# Side-chain recognition between a minibinder and ketosteroid isomerase

The starting design is a 72-residue helical minibinder that lays its second helix across strands and loops of a ketosteroid isomerase from an unclassified Haladaptatus.

Target sequence: MDSEVVVRAYYDAIDAHDYETFAGLFAPDVVHYRPDRTIEGRDTLVSFMRDDRPNKETSHELSRIAENGGTTVAEGRLLDADGDVLFAFEDDFSLTDGQITEIRTRTR

Starting binder sequence: MARSRRGRIPLSREELERRFRELKERIEREGVPVSRRSRSIVDNAELFAETGVEVLQDAYDEVLEDYERRRQ

Structure prediction before any mutation:
Amino acid sequence: MDSEVVVRAYYDAIDAHDYETFAGLFAPDVVHYRPDRTIEGRDTLVSFMRDDRPNKETSHELSRIAENGGTTVAEGRLLDADGDVLFAFEDDFSLTDGQITEIRTRTR
Amino acid sequence: MARSRRGRIPLSREELERRFRELKERIEREGVPVSRRSRSIVDNAELFAETGVEVLQDAYDEVLEDYERRRQ
Repeated sequence: MDSEVVVRAYYDAIDAHDYETFAGLFAPDVVHYRPDRTIEGRDTLVSFMRDDRPNKETSHELSRIAENGGTTVAEGRLLDADGDVLFAFEDDFSLTDGQITEIRTRTR
Repeated sequence: MARSRRGRIPLSREELERRFRELKERIEREGVPVSRRSRSIVDNAELFAETGVEVLQDAYDEVLEDYERRRQ
């Protein structure tokens, strides 16, 4: 599966609260590096996004998806429920056999 | 420790969260008409904290500046 398709599905599944589709995007041992913490494992990441994230009524507005040296980079803005920008982000995705193995998130 | 964008030494996440809760409470108690942007930030303080201490610090500074300007 094209990396851009998988990356778009990641954000779409989060925003739609489709956690079954979301879980299917990851290798079992996926790692998500965030600015101040690391989330290890598919089950933990899915549980965090489904149950623990502070605001589930956000949406991702993507401005760019591009491949860069073997990773797929997505840039965008996180919007609140009213469509107002909370912050800008950049996510670097690593895929193996069509599944996400690593996500590295930075805020801009 | 690196200085923040505004030249301040960054506060710990725990201290920032505490100050943010207090600021939110003061805004509500005092009825200060902060901007729509500040209201959105205040309503999402936990999300900023979860995202990272640097972005939380920047968000707190922005709301504090708006609050101080508008309460006068």

Binder residues Leu47, Phe48 and Thr51 cover a hydrophobic patch formed by target Leu78, Leu86 and Phe87. Earlier in the helix, binder Arg36, Arg37 and Ser40 make polar contacts with the target segment from Asp80 to Leu86. Binder Glu50 pairs with target Arg37, and binder Arg13 reaches from the first helix to target Asp36. All structures and effects on binding described here are computational predictions, not laboratory measurements.

## 1. R13L

The predicted verdict on R13L is an improved binder. Binder Arg13 forms a salt bridge with target Asp36, whereas leucine makes no lasting target contact. Binder Glu50 gains a salt bridge to target Arg34 and leaves target Phe48 to lie against Asp36, despite their like charges, while binder Val53 loses its backbone hydrogen bond to that aspartate. The benefit may therefore be indirect, arising from this rearrangement. R13L is carried forward.

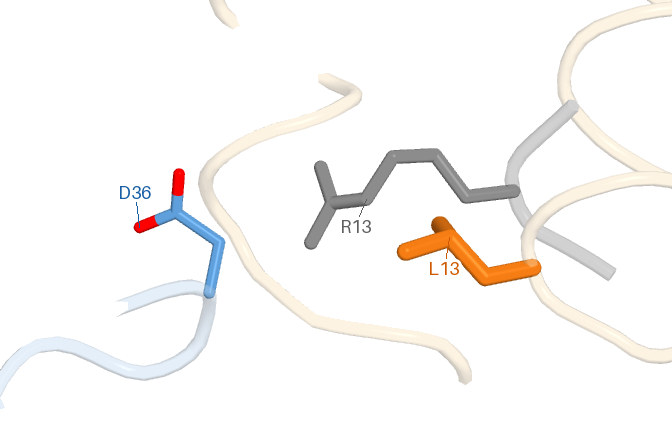
R13L beside target Asp36, with the old side chain gray, the new one orange and the target blue. Dashes in these pictures mark polar contacts in a single prediction; a bond that most other predictions lack is treated as absent in the text.

## 2. A2P+L13R

A2P+L13R is likely a setback. Binder position 2, in a loop, makes no steady target contact as either residue. Restoring binder Arg13 recovers its salt bridge to target Asp36, along with the backbone bond from binder Val53. The result agrees with the first mutant in suggesting that this ion pair brings no net benefit, although the proline's effect is not separated. Neither substitution is kept.

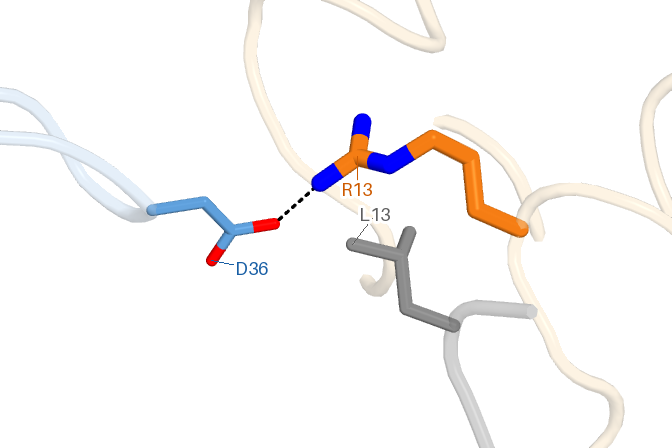
L13R shown with target Asp36.

## 3. E46F

Judged against the best design so far, E46F is predicted to weaken binding greatly. Glu46, on the binder's second helix, rests against target Pro54. An aromatic ring can in principle stack on proline, but this mutant cannot be placed reliably on the target, so no contacts explain the loss. Glutamate stays.

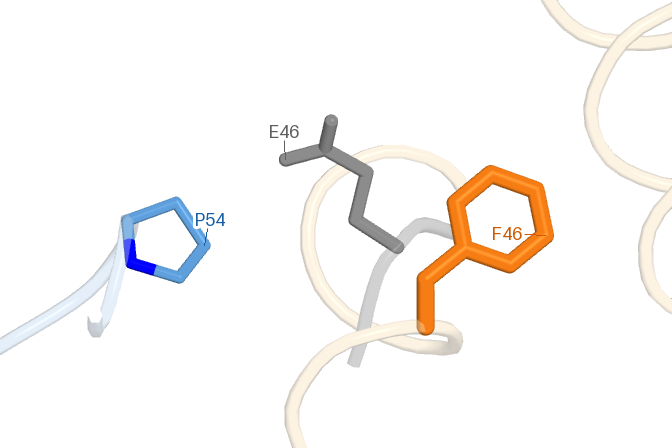
E46F shown with target Pro54.

## 4. A2P+T51A

For A2P+T51A, the computed verdict is an improved binder. At the end of the second helix, binder Ala51 preserves threonine's contacts with target Phe87 and Thr107, including the backbone hydrogen bond to Thr107. Binder Val55 now also reaches target Phe87, while binder Pro2 has no steady partner. The smaller side chain at position 51 may let the surfaces fit more closely, but neither substitution is tested alone. Both are carried forward with R13L.

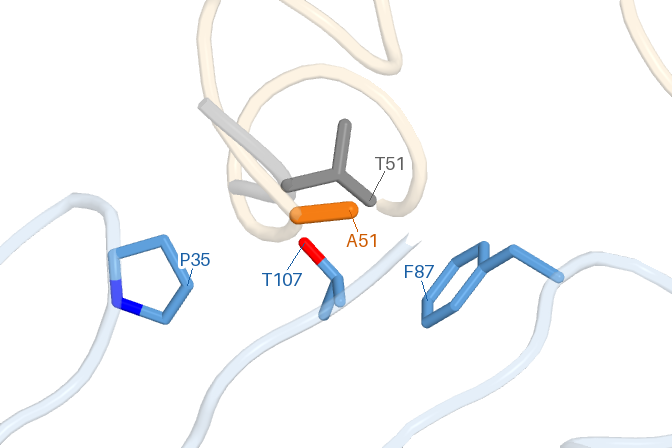
T51A among target Pro35, Phe87 and Thr107.

## 5. R36N+A49K

R36N+A49K is likely to leave binding about the same. Asparagine gives up the salt bridge from binder Arg36 to target Asp84, and binder Lys49, like alanine, only grazes target Asp36. The bridge appears dispensable, unless the substitutions offset each other. Neither is adopted.

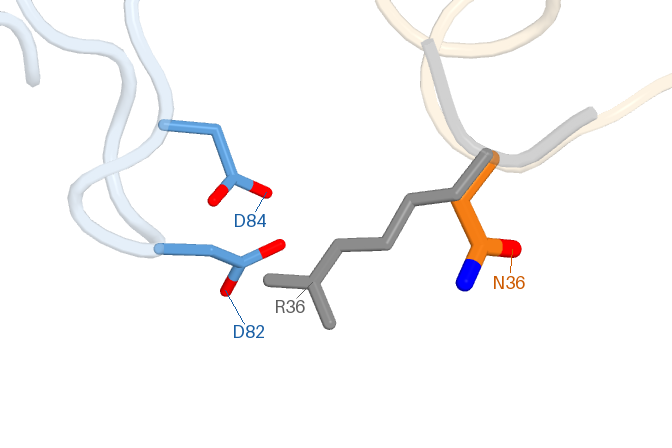
R36N shown with target Asp82 and Asp84.

## 6. R37F

Relative to the best design so far, R37F gives weaker predicted binding. Binder Arg37 hydrogen-bonds to the backbone of target Val85 and Leu86, whereas phenylalanine merely brushes Val85. Although these target residues are hydrophobic, what they offer here is polar backbone, which probably calls for a hydrogen-bond donor. Arginine is retained.

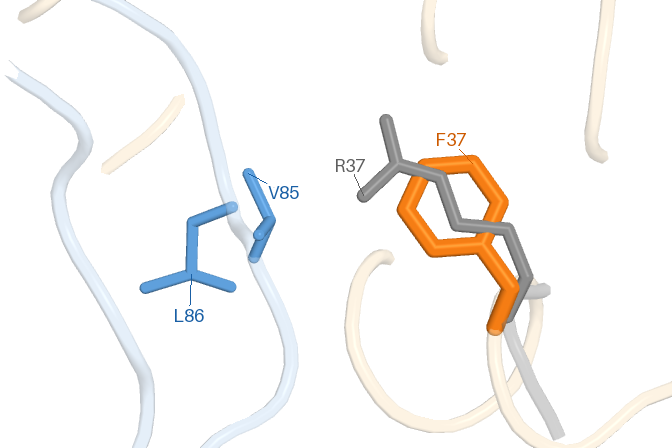
R37F shown with target Val85 and Leu86.

## 7. G52D

The prediction for G52D is an equivalent binder. Gly52, in the loop after the binder's second helix, scarcely meets target Pro35. Aspartate lies against target Pro35 and Thr107 and hydrogen-bonds to the latter, but binder Ala51 loses its own backbone bond to that threonine. This loss, together with the cost of stripping water from a carboxylate, may cancel the gains. Glycine stays.

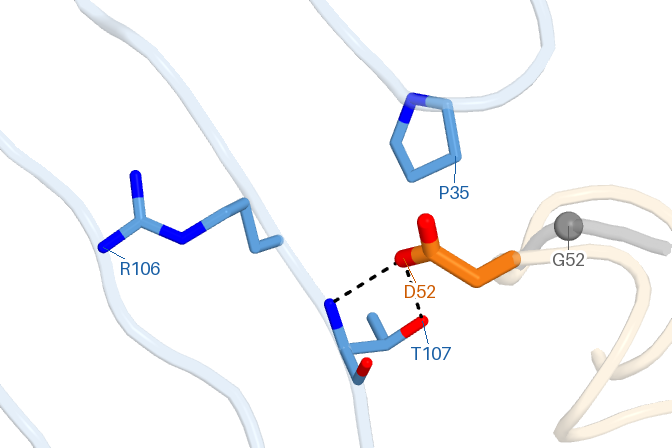
G52D among target Pro35, Arg106 and Thr107.

## 8. S40K+E46F

S40K+E46F is expected to be a step backward. Binder Lys40 replaces serine's hydrogen bond to target Asp80 with salt bridges to Asp80, Asp82 and Asp84, and binder Phe46 maintains contact with target Pro54. These contacts look favorable and do not explain the decline. E46F is the natural suspect, given its larger loss alone, but S40K by itself remains untested. The pair is dropped.

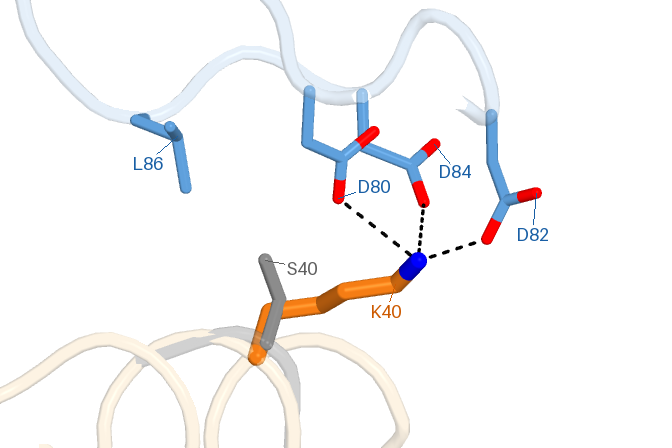
S40K among target Asp80, Asp82, Asp84 and Leu86.

## 9. L47V

Compared with the best design so far, L47V makes little difference to modelled binding. Binder Leu47 touches target Leu78, while the shorter valine meets target Pro54 and Phe87. One set of nonpolar contacts seems able to stand in for another. Leucine is kept.

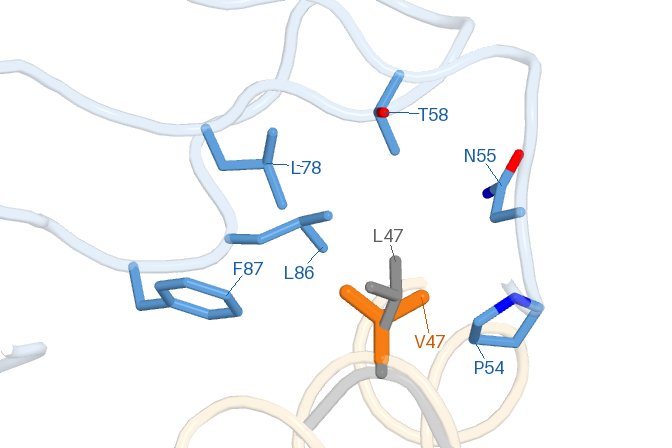
L47V amid target residues including Pro54, Leu78, Leu86 and Phe87.

## 10. L47D

The predicted verdict on L47D is an impaired binder. The side chain exchanges contact with target Leu78 for contact with Leu86, bringing a charge against the hydrophobic patch. Since valine is tolerated, nonpolar character probably matters more here than exact shape. The substitution is not adopted.

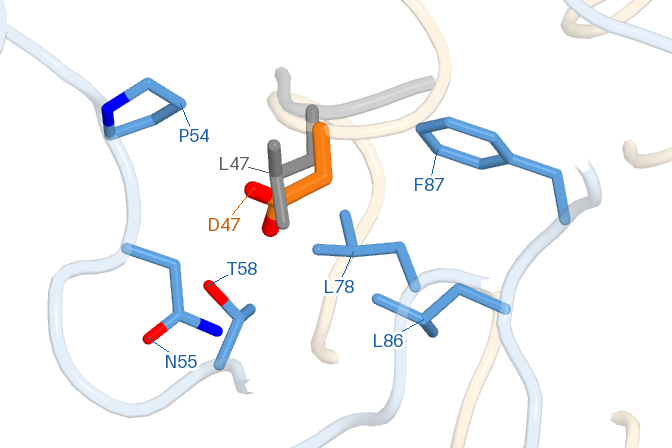
L47D amid target residues including Pro54, Leu78, Leu86 and Phe87.

## 11. A51G

A51G is likely a major setback. Glycine keeps the backbone hydrogen bond to target Thr107 but loses alanine's packing against target Phe87 and Thr107. It also favors helices less than alanine does. Position 51 thus appears to need at least a methyl group, for packing, helix stability or both. Alanine remains.

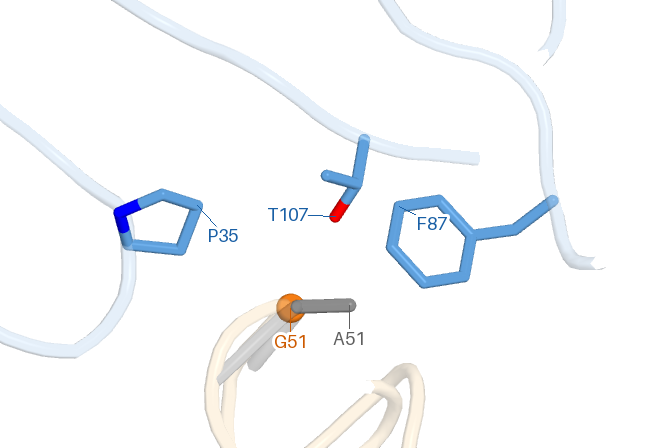
A51G among target Pro35, Phe87 and Thr107.

## 12. F48I

Against the best design so far, F48I leaves predicted binding essentially unchanged. Binder Phe48 spans target Leu86 and Phe87, whereas isoleucine reaches only Leu86. Binder Arg37 also loses its bond to the target Leu86 backbone, and binder Val55 parts from target Phe87. A sizable nonpolar group against target Leu86 may be sufficient. Phenylalanine is retained.

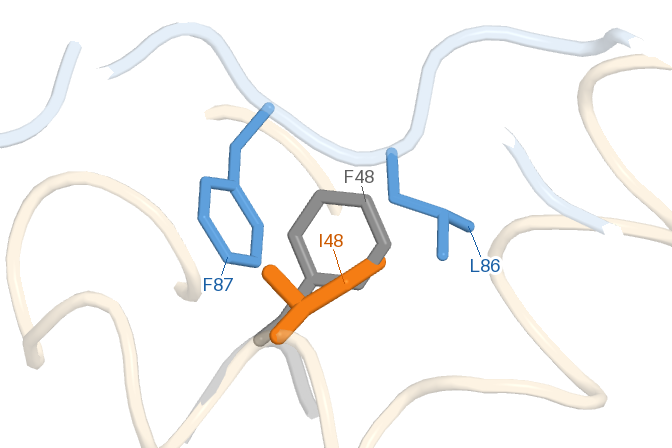
F48I shown with target Leu86 and Phe87.

## 13. R37A+F48R

For R37A+F48R, the computed verdict is a severely impaired binder. Binder Ala37 loses hold of the target, and binder Arg48 takes over the hydrogen bonds to the backbone of target Val85 and Leu86. Binder Arg48 and Leu47 both touch target Leu86, but binder positions 48 and 55 lose target Phe87. Supplying the backbone bonds from another position apparently cannot make up for a charged, less complete cover over the patch, though each substitution's share is unknown. Neither is kept.

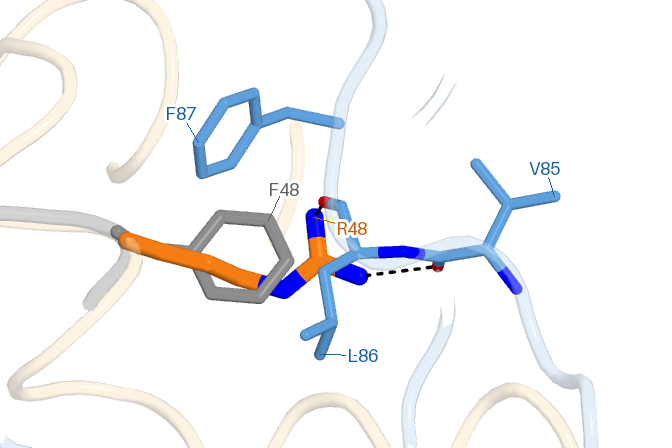
F48R among target Val85, Leu86 and Phe87.

## 14. R37L+G52D

R37L+G52D is expected to be a large step backward. No dependable bound arrangement emerges, so its contacts cannot be read. Because G52D alone is neutral, suspicion falls on R37L, whose side chain cannot hydrogen-bond to the backbone of target Val85 and Leu86. An effect of the combination is also possible. Both are discarded.

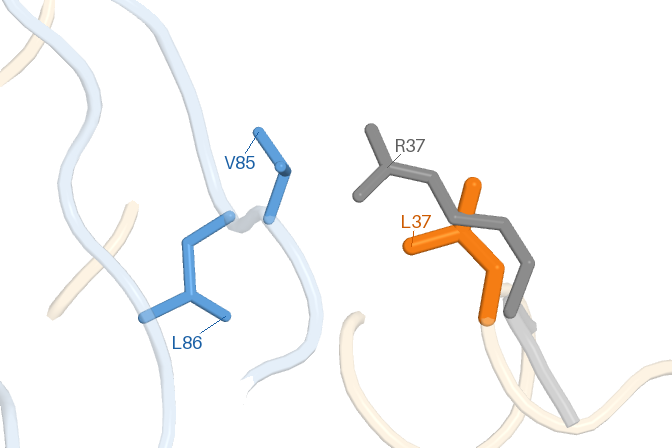
R37L with target Val85 and Leu86, the mutant superimposed on the earlier design's pose.

## 15. V55F

Judged against the best design so far, V55F sharply reduces predicted binding. Val55, on the binder's third helix, nestles against target Phe87, Thr107 and Arg108. Phenylalanine retains only the Phe87 contact, suggesting that the ring is too bulky for the space valine fills. Valine stays.

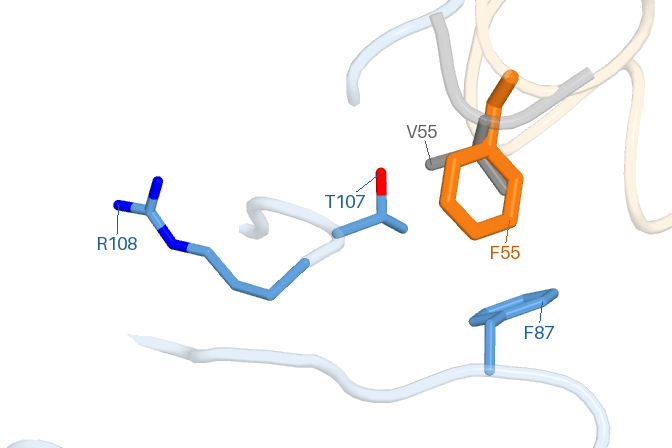
V55F among target Phe87, Thr107 and Arg108.

## 16. R36A+E50L

The prediction for R36A+E50L is an impaired binder. Binder Ala36 gives up the salt bridge to target Asp84. Binder Leu50 touches target Asp36, Phe48 and Pro54 and removes the like-charge pairing with Asp36, but forfeits glutamate's salt bridges to target Arg34 and Arg37. Since R36N+A49K tolerates losing the Asp84 bridge, E50L is the likelier cause, though it is not isolated. The pair is dropped.

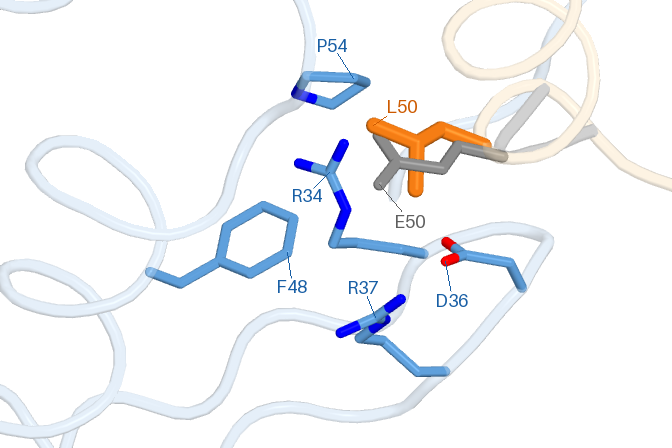
E50L among target Arg34, Asp36, Arg37, Phe48 and Pro54.

## 17. F48S

F48S is likely a setback. Serine loses the ring's contacts with target Leu86 and Phe87, and binder Arg37 no longer bonds to the target Leu86 backbone. F48I loses that bond too without penalty, so the missing hydrophobic contact with Leu86 is the more plausible explanation. Phenylalanine remains.

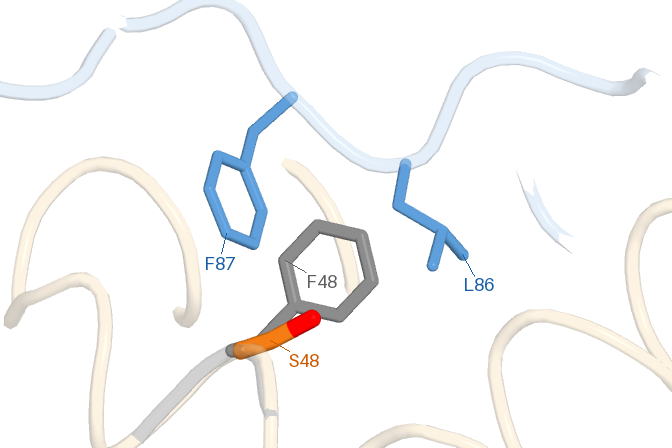
F48S shown with target Leu86 and Phe87.

## What the target wants from a binder

The best design overall carries A2P+R13L+T51A. It is predicted to bind far better than the starting design, with a confidently modelled interface.

Final binder sequence: MPRSRRGRIPLSLEELERRFRELKERIEREGVPVSRRSRSIVDNAELFAEAGVEVLQDAYDEVLEDYERRRQ

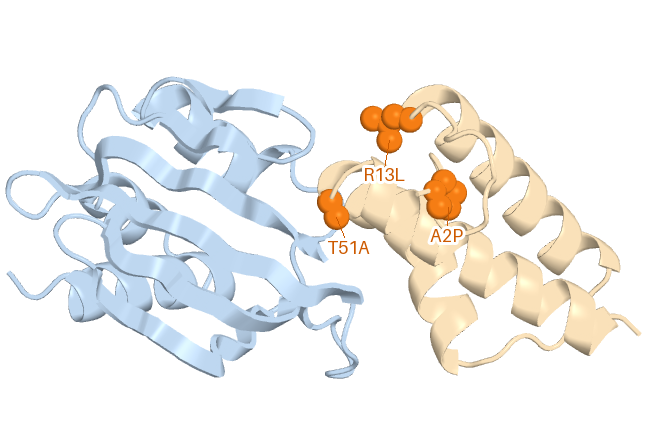
The final complex, with the target pale blue, the binder pale orange and side chains that differ from the start as orange spheres.

The predictions favor a helix that covers target Leu78, Leu86 and Phe87 with well-fitted nonpolar side chains. On the binder, this means leucine or valine at 47, phenylalanine or isoleucine at 48, and alanine at 51, supported by a compact valine at 55 on the next helix.

Around this core, they favor binder Arg37 for bonding to the target backbone, Glu50 for pairing with the target's arginines, and Glu46 beside target Pro54. Binder Ser40 and Asn44 hydrogen-bond to target Asp80 and Asn55, respectively, but neither is probed alone. Not every salt bridge helps: binder Arg36 appears replaceable, and leucine is preferred to arginine at 13.

The predictions disfavor a charge at binder position 47, a small polar residue at 48, glycine at 51, and phenylalanine at 37, 46 or 55. Less directly, paired substitutions also argue against alanine or leucine at 37, arginine at 48 and leucine at 50.